The target is a DUF5659 domain-containing protein from Clostridium.

Target sequence, whose residues carry no prefix: MSSIYKTSSNNCAAFLLYFGYAFTLEEDLNNKVYFKFDATEAGFFDSLQDFKDACKDRRSVYVDYARLIYLQDFIRKSVRIYKENKKGDEVNER

Starting antibody Fv, numbered sequentially along its heavy (H:) and light (L:) chains: VH: QVQLVQSGAEVKKPGASVKVSCKASGYTFSDHGIHWVRQAPGQGLEWMGYIVPIIGYTKYNEKFRGKATMTSDTSASTAYMELSSLRSDDTAVYYCARARYFFGAMDYWGQGTTVTVSS VL: DIVMTQSPSTLSASVGDRVTITCKASQDIDNKLAWYQQKPGKAPKLLISDADSLESGVPSRFSGSGSGTEFTLTISSLQPDDFATYFCQQNDDFIWTFGQGTKLEIK

Co-folded model of the target and the binder:
Amino acid sequence: MSSIYKTSSNNCAAFLLYFGYAFTLEEDLNNKVYFKFDATEAGFFDSLQDFKDACKDRRSVYVDYARLIYLQDFIRKSVRIYKENKKGDEVNER
Amino acid sequence: QVQLVQSGAEVKKPGASVKVSCKASGYTFSDHGIHWVRQAPGQGLEWMGYIVPIIGYTKYNEKFRGKATMTSDTSASTAYMELSSLRSDDTAVYYCARARYFFGAMDYWGQGTTVTVSS
Amino acid sequence: DIVMTQSPSTLSASVGDRVTITCKASQDIDNKLAWYQQKPGKAPKLLISDADSLESGVPSRFSGSGSGTEFTLTISSLQPDDFATYFCQQNDDFIWTFGQGTKLEIK
């Protein structure tokens, strides 16, 4: 049974982060970055379903707009920093 | 210079509580998680859990659930760990350590806080 | 939980020796393993992350290898400053575990 949910969607990751779910980062063989979430956390799948329903205009989700914008920016920053550190490691191997 | 400075040594009686602080400097506090690690006298390292200050997310080793409470104050760049209902076997050195990223290897460590619990 | 088992528990060696410490994981953790050095009375220090990535400022005589379930830390020519306790640690998921440690003593 998998306890890890992975997504490459910045919008999905920001939504989950806003509702209190932390992530780690992983890069696949094609250098694509994924957000990994602990899917055993209480309410995780309900929040994920809320995101999916909101994306299809089937559900209204109330958020603090300023907080969400801050966390979306944090998501982009986290990916940038992660990739920059990986590039540094590759250079040092030469 | 990344630095984690912990509060000083504590001597407590059984049944008391203690709150250890970990003040961070040299980086953006909310960009990194903070781990807490225990080392009993003459023993190895034991991961207690971590906190993610940007959202207040905590994850505990089940052994310490209910014993330890991890919090943070982003405005003070400080993480805290409170131990409740102290027993003599809670005597240990308690370390805070920064995660390399949001979660990652523990790349910078505090100096440790010795907590002694004796009757 | 993922159990990390180190061997040996204690290792006696002389300055100049080549030393190898092994860490085994109870399940596949890919390359999500770190090595730490701890001297008496001091906080641990990160040596290696992601199984084989040497941390900045760590002497090149230290190296790490392995993936999956079996990992090694190697010191190619032991120096006096290297006598310490070494810990491996897995970080493949949201629950983190240390090995029991390997004490490296002067012979």

All structures and binding outcomes here are computed predictions, not laboratory measurements.

Trial 1. By the model's reckoning, H:I54L/L:F94Q is a far weaker binder than the starting design, which serves as the template. In the template, H:I54 rests against Y70, L71 and F74 and makes a backbone hydrogen bond to R67, while L:F94 lies against I4, F23, T24, F37 and D38. The variant cannot be placed reliably. Shifting a branch point or trading a ring for a polar amide could each spoil the packing.

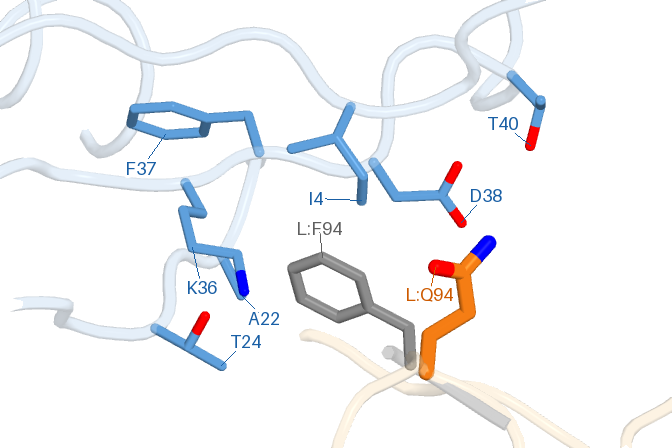
L:F94Q, overlaid on the template's pose near I4, T24, F37 and D38, with the old side chain gray, the new one orange and target residues blue. The close-ups each come from a single predicted structure, whose polar contacts are dashed; the description keeps to bonds found in a majority of the models.

Trial 2. H:V52Y/H:I54F likely makes a looser binder than the template. H:V52 only grazes A22, and H:I54 already fits against the helix bearing Y70, L71 and F74. Two added rings may crowd this part of CDR-H2, though the variant's position is too uncertain to show it.

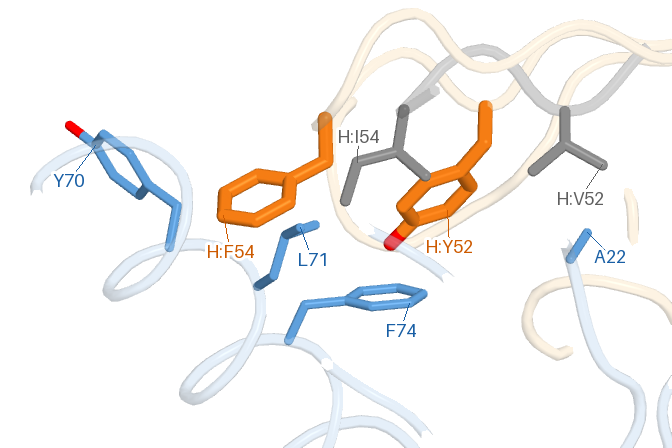
H:V52Y/H:I54F with A22, Y70, L71 and F74.

Trial 3. Adding H:Y57N/H:K59N should make binding much weaker. H:Y57 touches A22 and E41 and hydrogen-bonds to the latter, and H:K59 forms salt bridges with D38 and E41. No dependable complex emerges, but short, neutral asparagines plausibly lack the reach and charge this acidic patch favors.

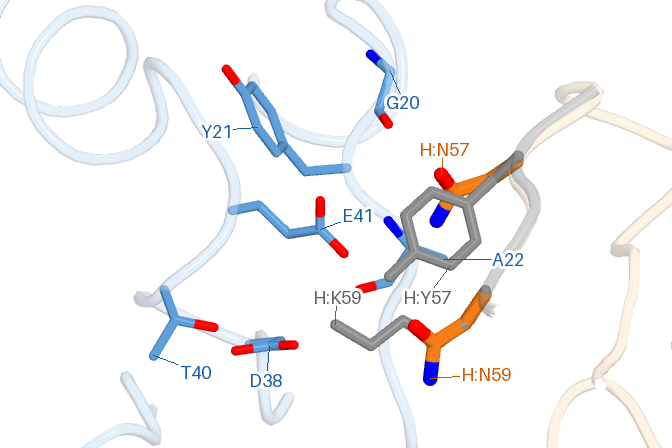
H:Y57N/H:K59N, overlaid on the template's pose near A22, D38 and E41.

Trial 4. Variant H:S30I/H:I55M shows a large loss in predicted affinity. H:S30 sits at the fringe of Y70 and F74, while H:I55 nestles against L17, G20 and A22. A longer, floppier methionine may fit there poorly, or the isoleucine at H:30 may crowd the helix. Without a trustworthy pose, the cause stays open.

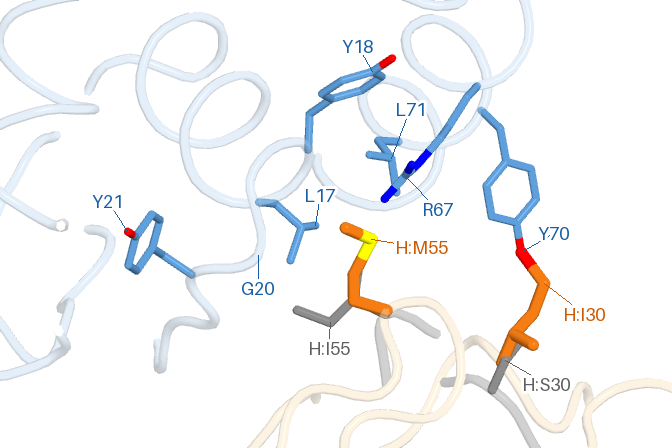
H:S30I/H:I55M with L17, G20, Y21, Y70 and L71.

Trial 5. With H:I55L/H:F103W introduced, computed affinity falls sharply. Leucine reshapes the side chain facing L17, G20 and A22, and tryptophan enlarges the CDR-H3 ring lying on F23 and T24. The model cannot settle on a binding mode. Both swaps remain hydrophobic, which suggests a problem of shape.

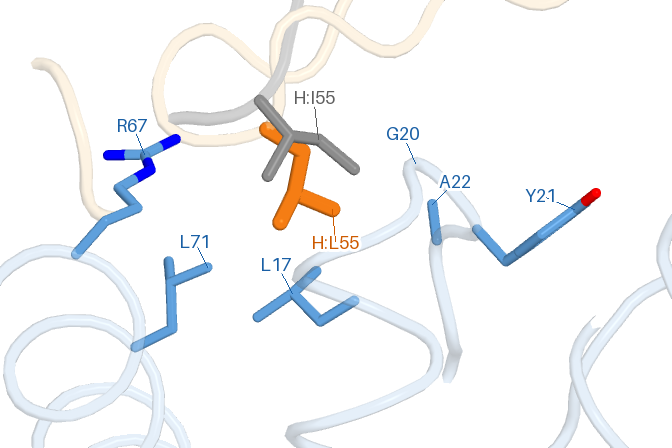
H:I55L, overlaid on the template's pose near L17, G20 and A22.

Trial 6. The model rates H:F102M a stronger binder than the template. The phenylalanine meets L17, A22, F23 and F74, and methionine keeps all but L17. Elsewhere H:D31 comes against F74 and H:Y101 gains a hydrogen bond to N85. A flexible, nonpolar chain may fill this greasy site while letting its neighbors settle. This variant becomes the template.

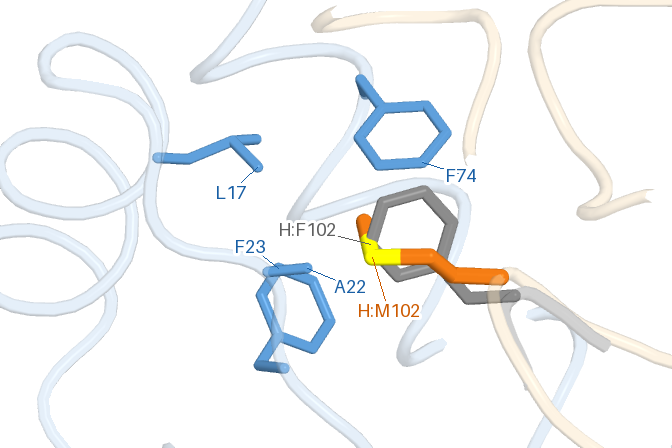
H:F102M with L17, A22, F23 and F74.

Trial 7. H:R100E/H:F103L is predicted to make a far tighter binder. H:R100 only brushes N85, and the glutamate has no lasting contact. Leucine at H:103 keeps T24 but releases A22 and F23. The salt bridge to K36 passes from L:D93 to L:D92, which adds a backbone hydrogen bond, although L:D30 now approaches the like-charged E26. A smaller H:103 may let the light chain seat better, but the charge reversal could matter too. Both swaps join the template.

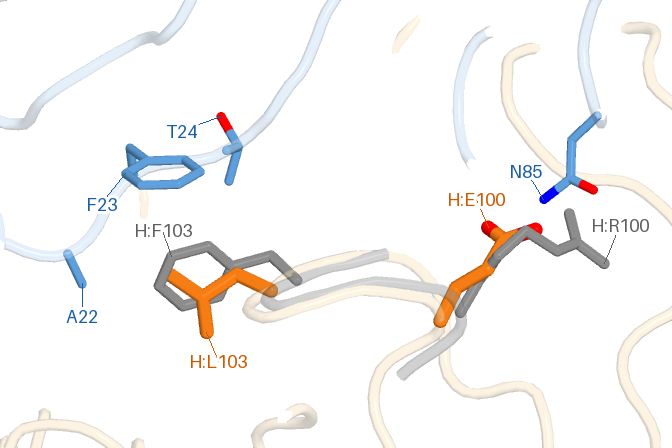
H:R100E/H:F103L with A22, F23, T24 and N85.

Trial 8. Adding H:H32F/H:M102F should weaken binding greatly. Neither residue at H:32 holds a steady contact with the target. In the current template H:M102 reaches L17, A22, F23 and F74, whereas the restored ring meets only F23 and F74. H:I55 also loses Y21, while H:Y101 comes against N85. This fits a preference for methionine, though H:H32F may act indirectly.

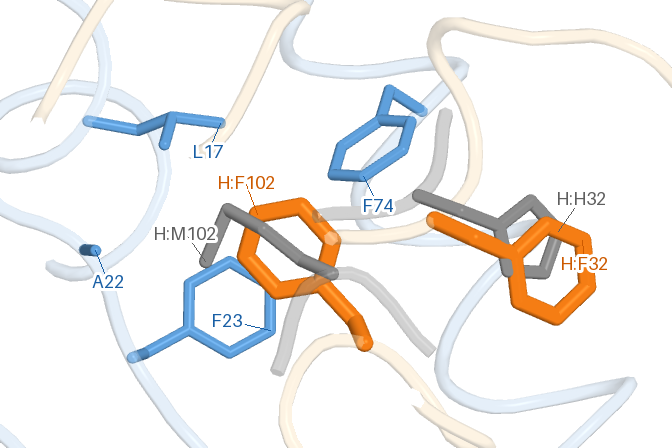
H:H32F/H:M102F with L17, A22, F23 and F74.

Trial 9. Variant H:K59L, modelled against the target, suffers a large loss in affinity. Leucine cannot replace the lysine's salt bridges to D38 and E41, and the complex is no longer placed with confidence. As a lone swap, it shows that this position matters, most likely for its positive charge.

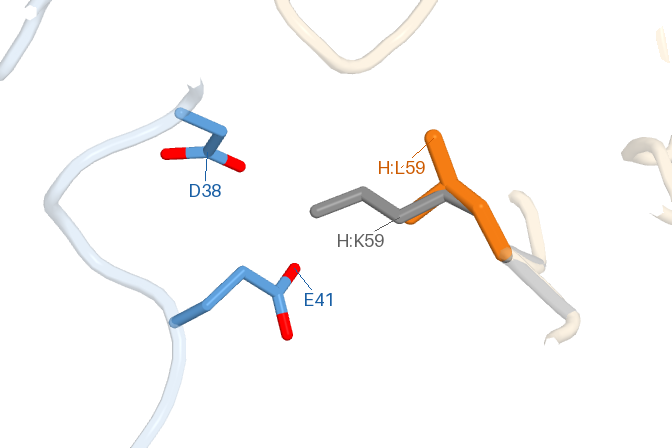
H:K59L, overlaid on the template's pose near D38 and E41.

Trial 10. With H:Y101F/H:M102F in place, predicted affinity falls. H:101 still lies on I81 and Y82, but leaves L25 and now touches N85 without a hydrogen bond. Phenylalanine at H:102 has the same partners as methionine, yet the adjacent H:L103 loses T24. The stiffer ring may displace the loop, although this pair cannot separate that from the missing hydroxyl.

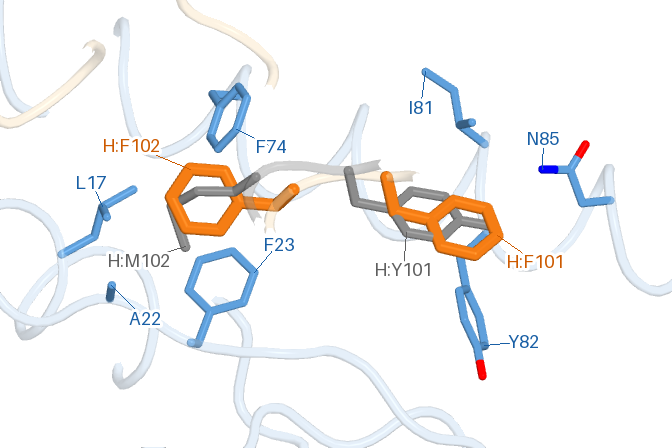
H:Y101F/H:M102F with L17, F23, F74, I81, Y82 and N85.

Trial 11. By the model's estimate, H:Y101F alone binds about as well as the template. The ring keeps L25, I81 and Y82, the hydrogen bond to N85 disappears, and L:W96 picks up T24. The hydroxyl thus seems dispensable, which points to H:M102F as the liability in trial 10. The template keeps its tyrosine.

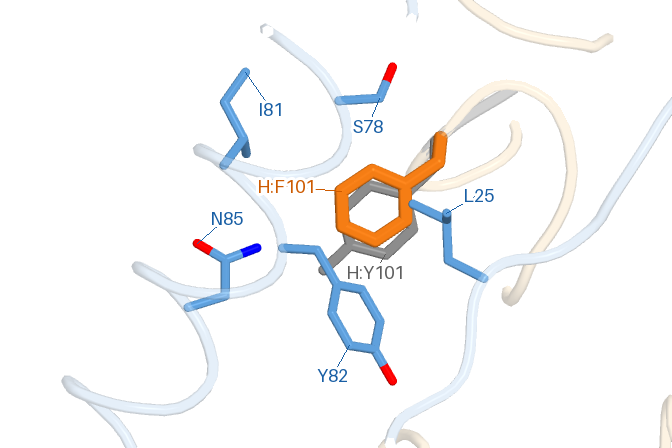
H:Y101F with L25, I81, Y82 and N85.

Trial 12. H:L103Y/L:F94W likely makes a much looser binder. Tyrosine at H:103 adds F23 to its contact with T24, but tryptophan at L:94 gives up I4 and T24, retaining K36, F37 and D38. Farther off, H:D31 shifts from F74 onto K77, H:I55 loses Y21 and H:Y101 loses I81. Such scattered changes suggest that the extra bulk nudges the whole Fv out of position.

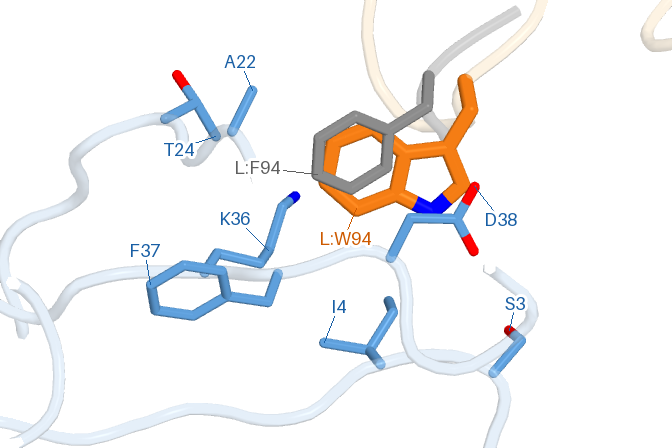
L:F94W with I4, T24, K36, F37 and D38.

Trial 13. Adding H:M102Y/L:F94H should leave binding far weaker. Both new side chains hydrogen-bond to the target's backbone, tyrosine at F23 and histidine at K36. However, H:102 loses L17 and A22, and L:94 loses I4 and F37. The links from H:Y101 to N85 and L:D50 to K86 also break, though L:D93 regains K36. The new polar bonds apparently do not repay the lost hydrophobic packing.

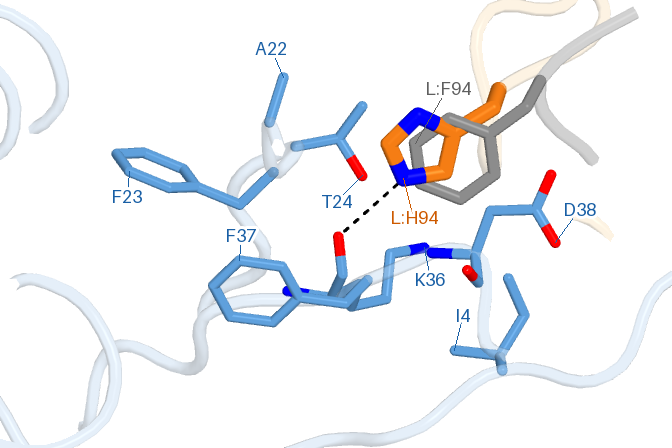
L:F94H with I4, F23, T24, K36, F37 and D38.

Trial 14. For variant H:I55V/H:L103F, the prediction is a large drop in affinity. The shorter valine holds L17 and G20 but misses Y21 and A22, the latter now met by H:V52. Phenylalanine at H:103 recovers A22 and F23, while the light chain loses the L:D92 backbone bond to K36 and the L:D50 salt bridge to K86. This partly reverses trial 7, hinting that a ring at H:103 costs contacts elsewhere, though valine may share the blame.

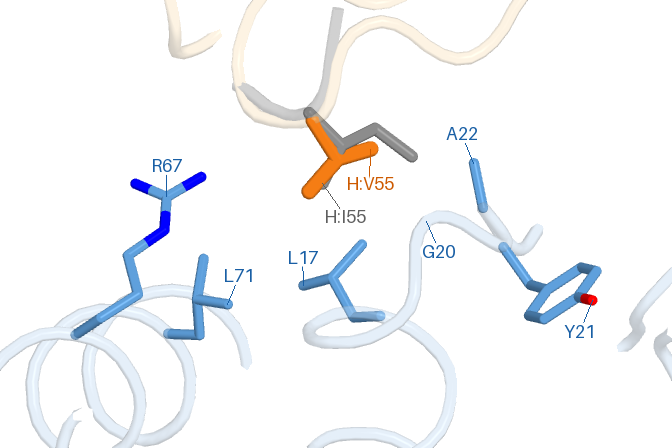
H:I55V with L17, G20, Y21 and A22.

Trial 15. With H:Y101A introduced, modelled affinity falls. Alanine abandons L25, I81, Y82 and N85 and scarcely reaches S78, while H:D31 slips off F74 and H:I55 off Y21. Since removing just the hydroxyl is tolerated, the ring appears to be the useful part.

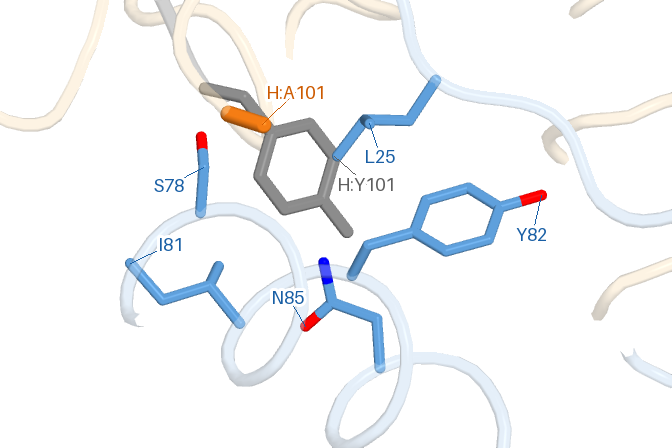
H:Y101A with L25, S78, I81, Y82 and N85.

Trial 16. The model judges H:D31Y/H:Y57F about as good a binder as the template. Tyrosine at H:31 stays on F74 without the aspartate's salt bridge to K77, and phenylalanine at H:57 stays on E41 without the hydrogen bond. Neither polar link looks essential, although opposing effects could be cancelling. Neither swap is kept.

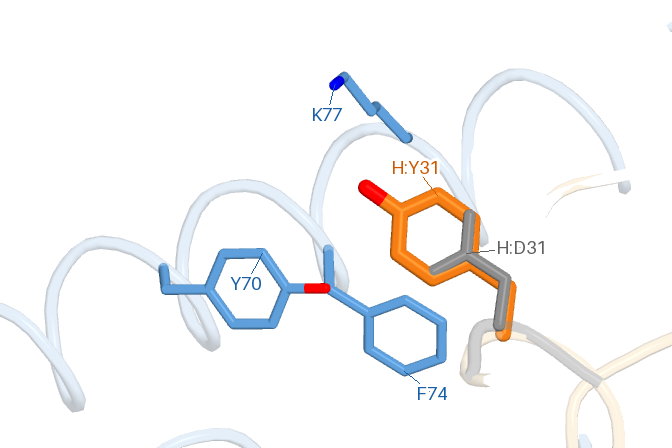
H:D31Y with Y70, F74 and K77.

Trial 17. L:F94Y is expected to make a looser binder. Tyrosine retains I4, F37 and D38 and hydrogen-bonds to the backbone of F37, but draws away from T24 and K36. Accommodating the hydroxyl probably pulls the ring from its best seat against these strands.

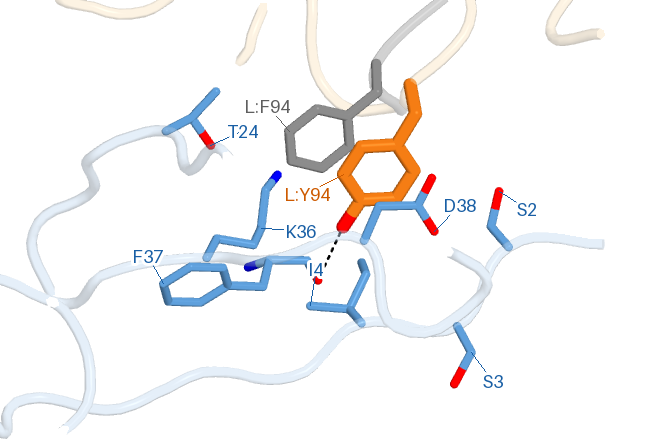
L:F94Y with I4, T24, K36, F37 and D38.

Trial 18. Adding H:Y57K/H:Y101F should make binding tighter. Lysine replaces the tyrosine's hydrogen bond and packing at E41 with a salt bridge, leaving H:K59 paired with D38 alone. H:F101 keeps L25, I81 and Y82 without the bond to N85, L:W96 gains T24, and H:I55 loses Y21. Because H:Y101F by itself is neutral, the gain probably comes from giving each acid its own lysine. Both swaps are carried forward.

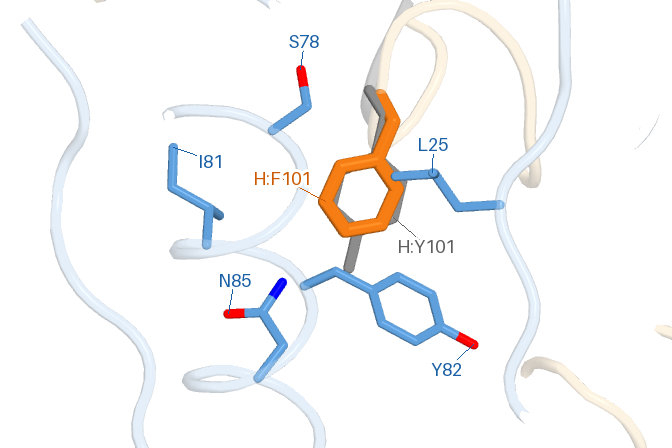
H:Y101F with L25, S78, I81, Y82 and N85.

The best design overall is H:Y57K/H:R100E/H:Y101F/H:F102M/H:F103L. It has a confidently modelled interface and is predicted to bind far more tightly than the start.

Final sequence: VH: QVQLVQSGAEVKKPGASVKVSCKASGYTFSDHGIHWVRQAPGQGLEWMGYIVPIIGKTKYNEKFRGKATMTSDTSASTAYMELSSLRSDDTAVYYCARAEFMLGAMDYWGQGTTVTVSS VL: DIVMTQSPSTLSASVGDRVTITCKASQDIDNKLAWYQQKPGKAPKLLISDADSLESGVPSRFSGSGSGTEFTLTISSLQPDDFATYFCQQNDDFIWTFGQGTKLEIK

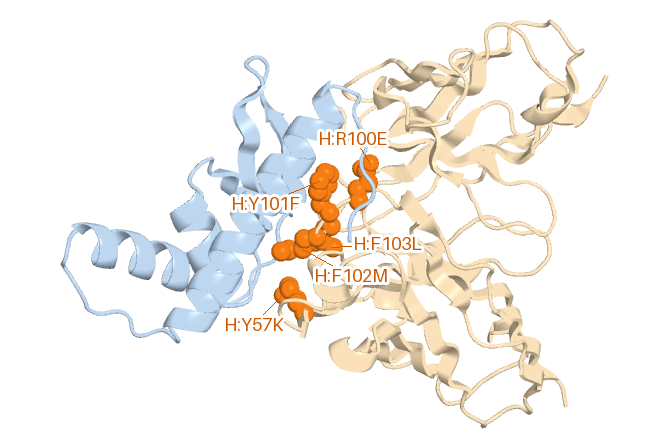
The whole final complex, with the target pale blue, the binder pale orange and side chains that differ from the start as orange spheres.

The predictions favor a binder with a closely fitted hydrophobic center and matching charges around it. In the center, flexible H:M102 suits the site formed by L17, A22, F23 and F74 better than a ring does. H:I54 and H:I55 cover the neighboring helices and loop and seem best left alone, although they are only ever changed alongside other swaps. H:101 wants an aromatic ring against L25, I81 and Y82, with or without a hydroxyl, and L:94 wants plain phenylalanine against I4, T24 and K36 to D38. Leucine at H:103 and glutamate at H:100 are favored as a pair.

Around the edge, the acidic D38 and E41 favor lysines at H:59 and H:57. K36 and K86 pair with L:D92 and L:D50, which no swap tests directly, while the salt bridge from H:D31 to K77 appears optional. The predictions argue against removing the charge at H:59, stripping the ring from H:101, placing aromatics at H:102 and probably H:103, and giving up snug nonpolar packing for a new hydrogen bond.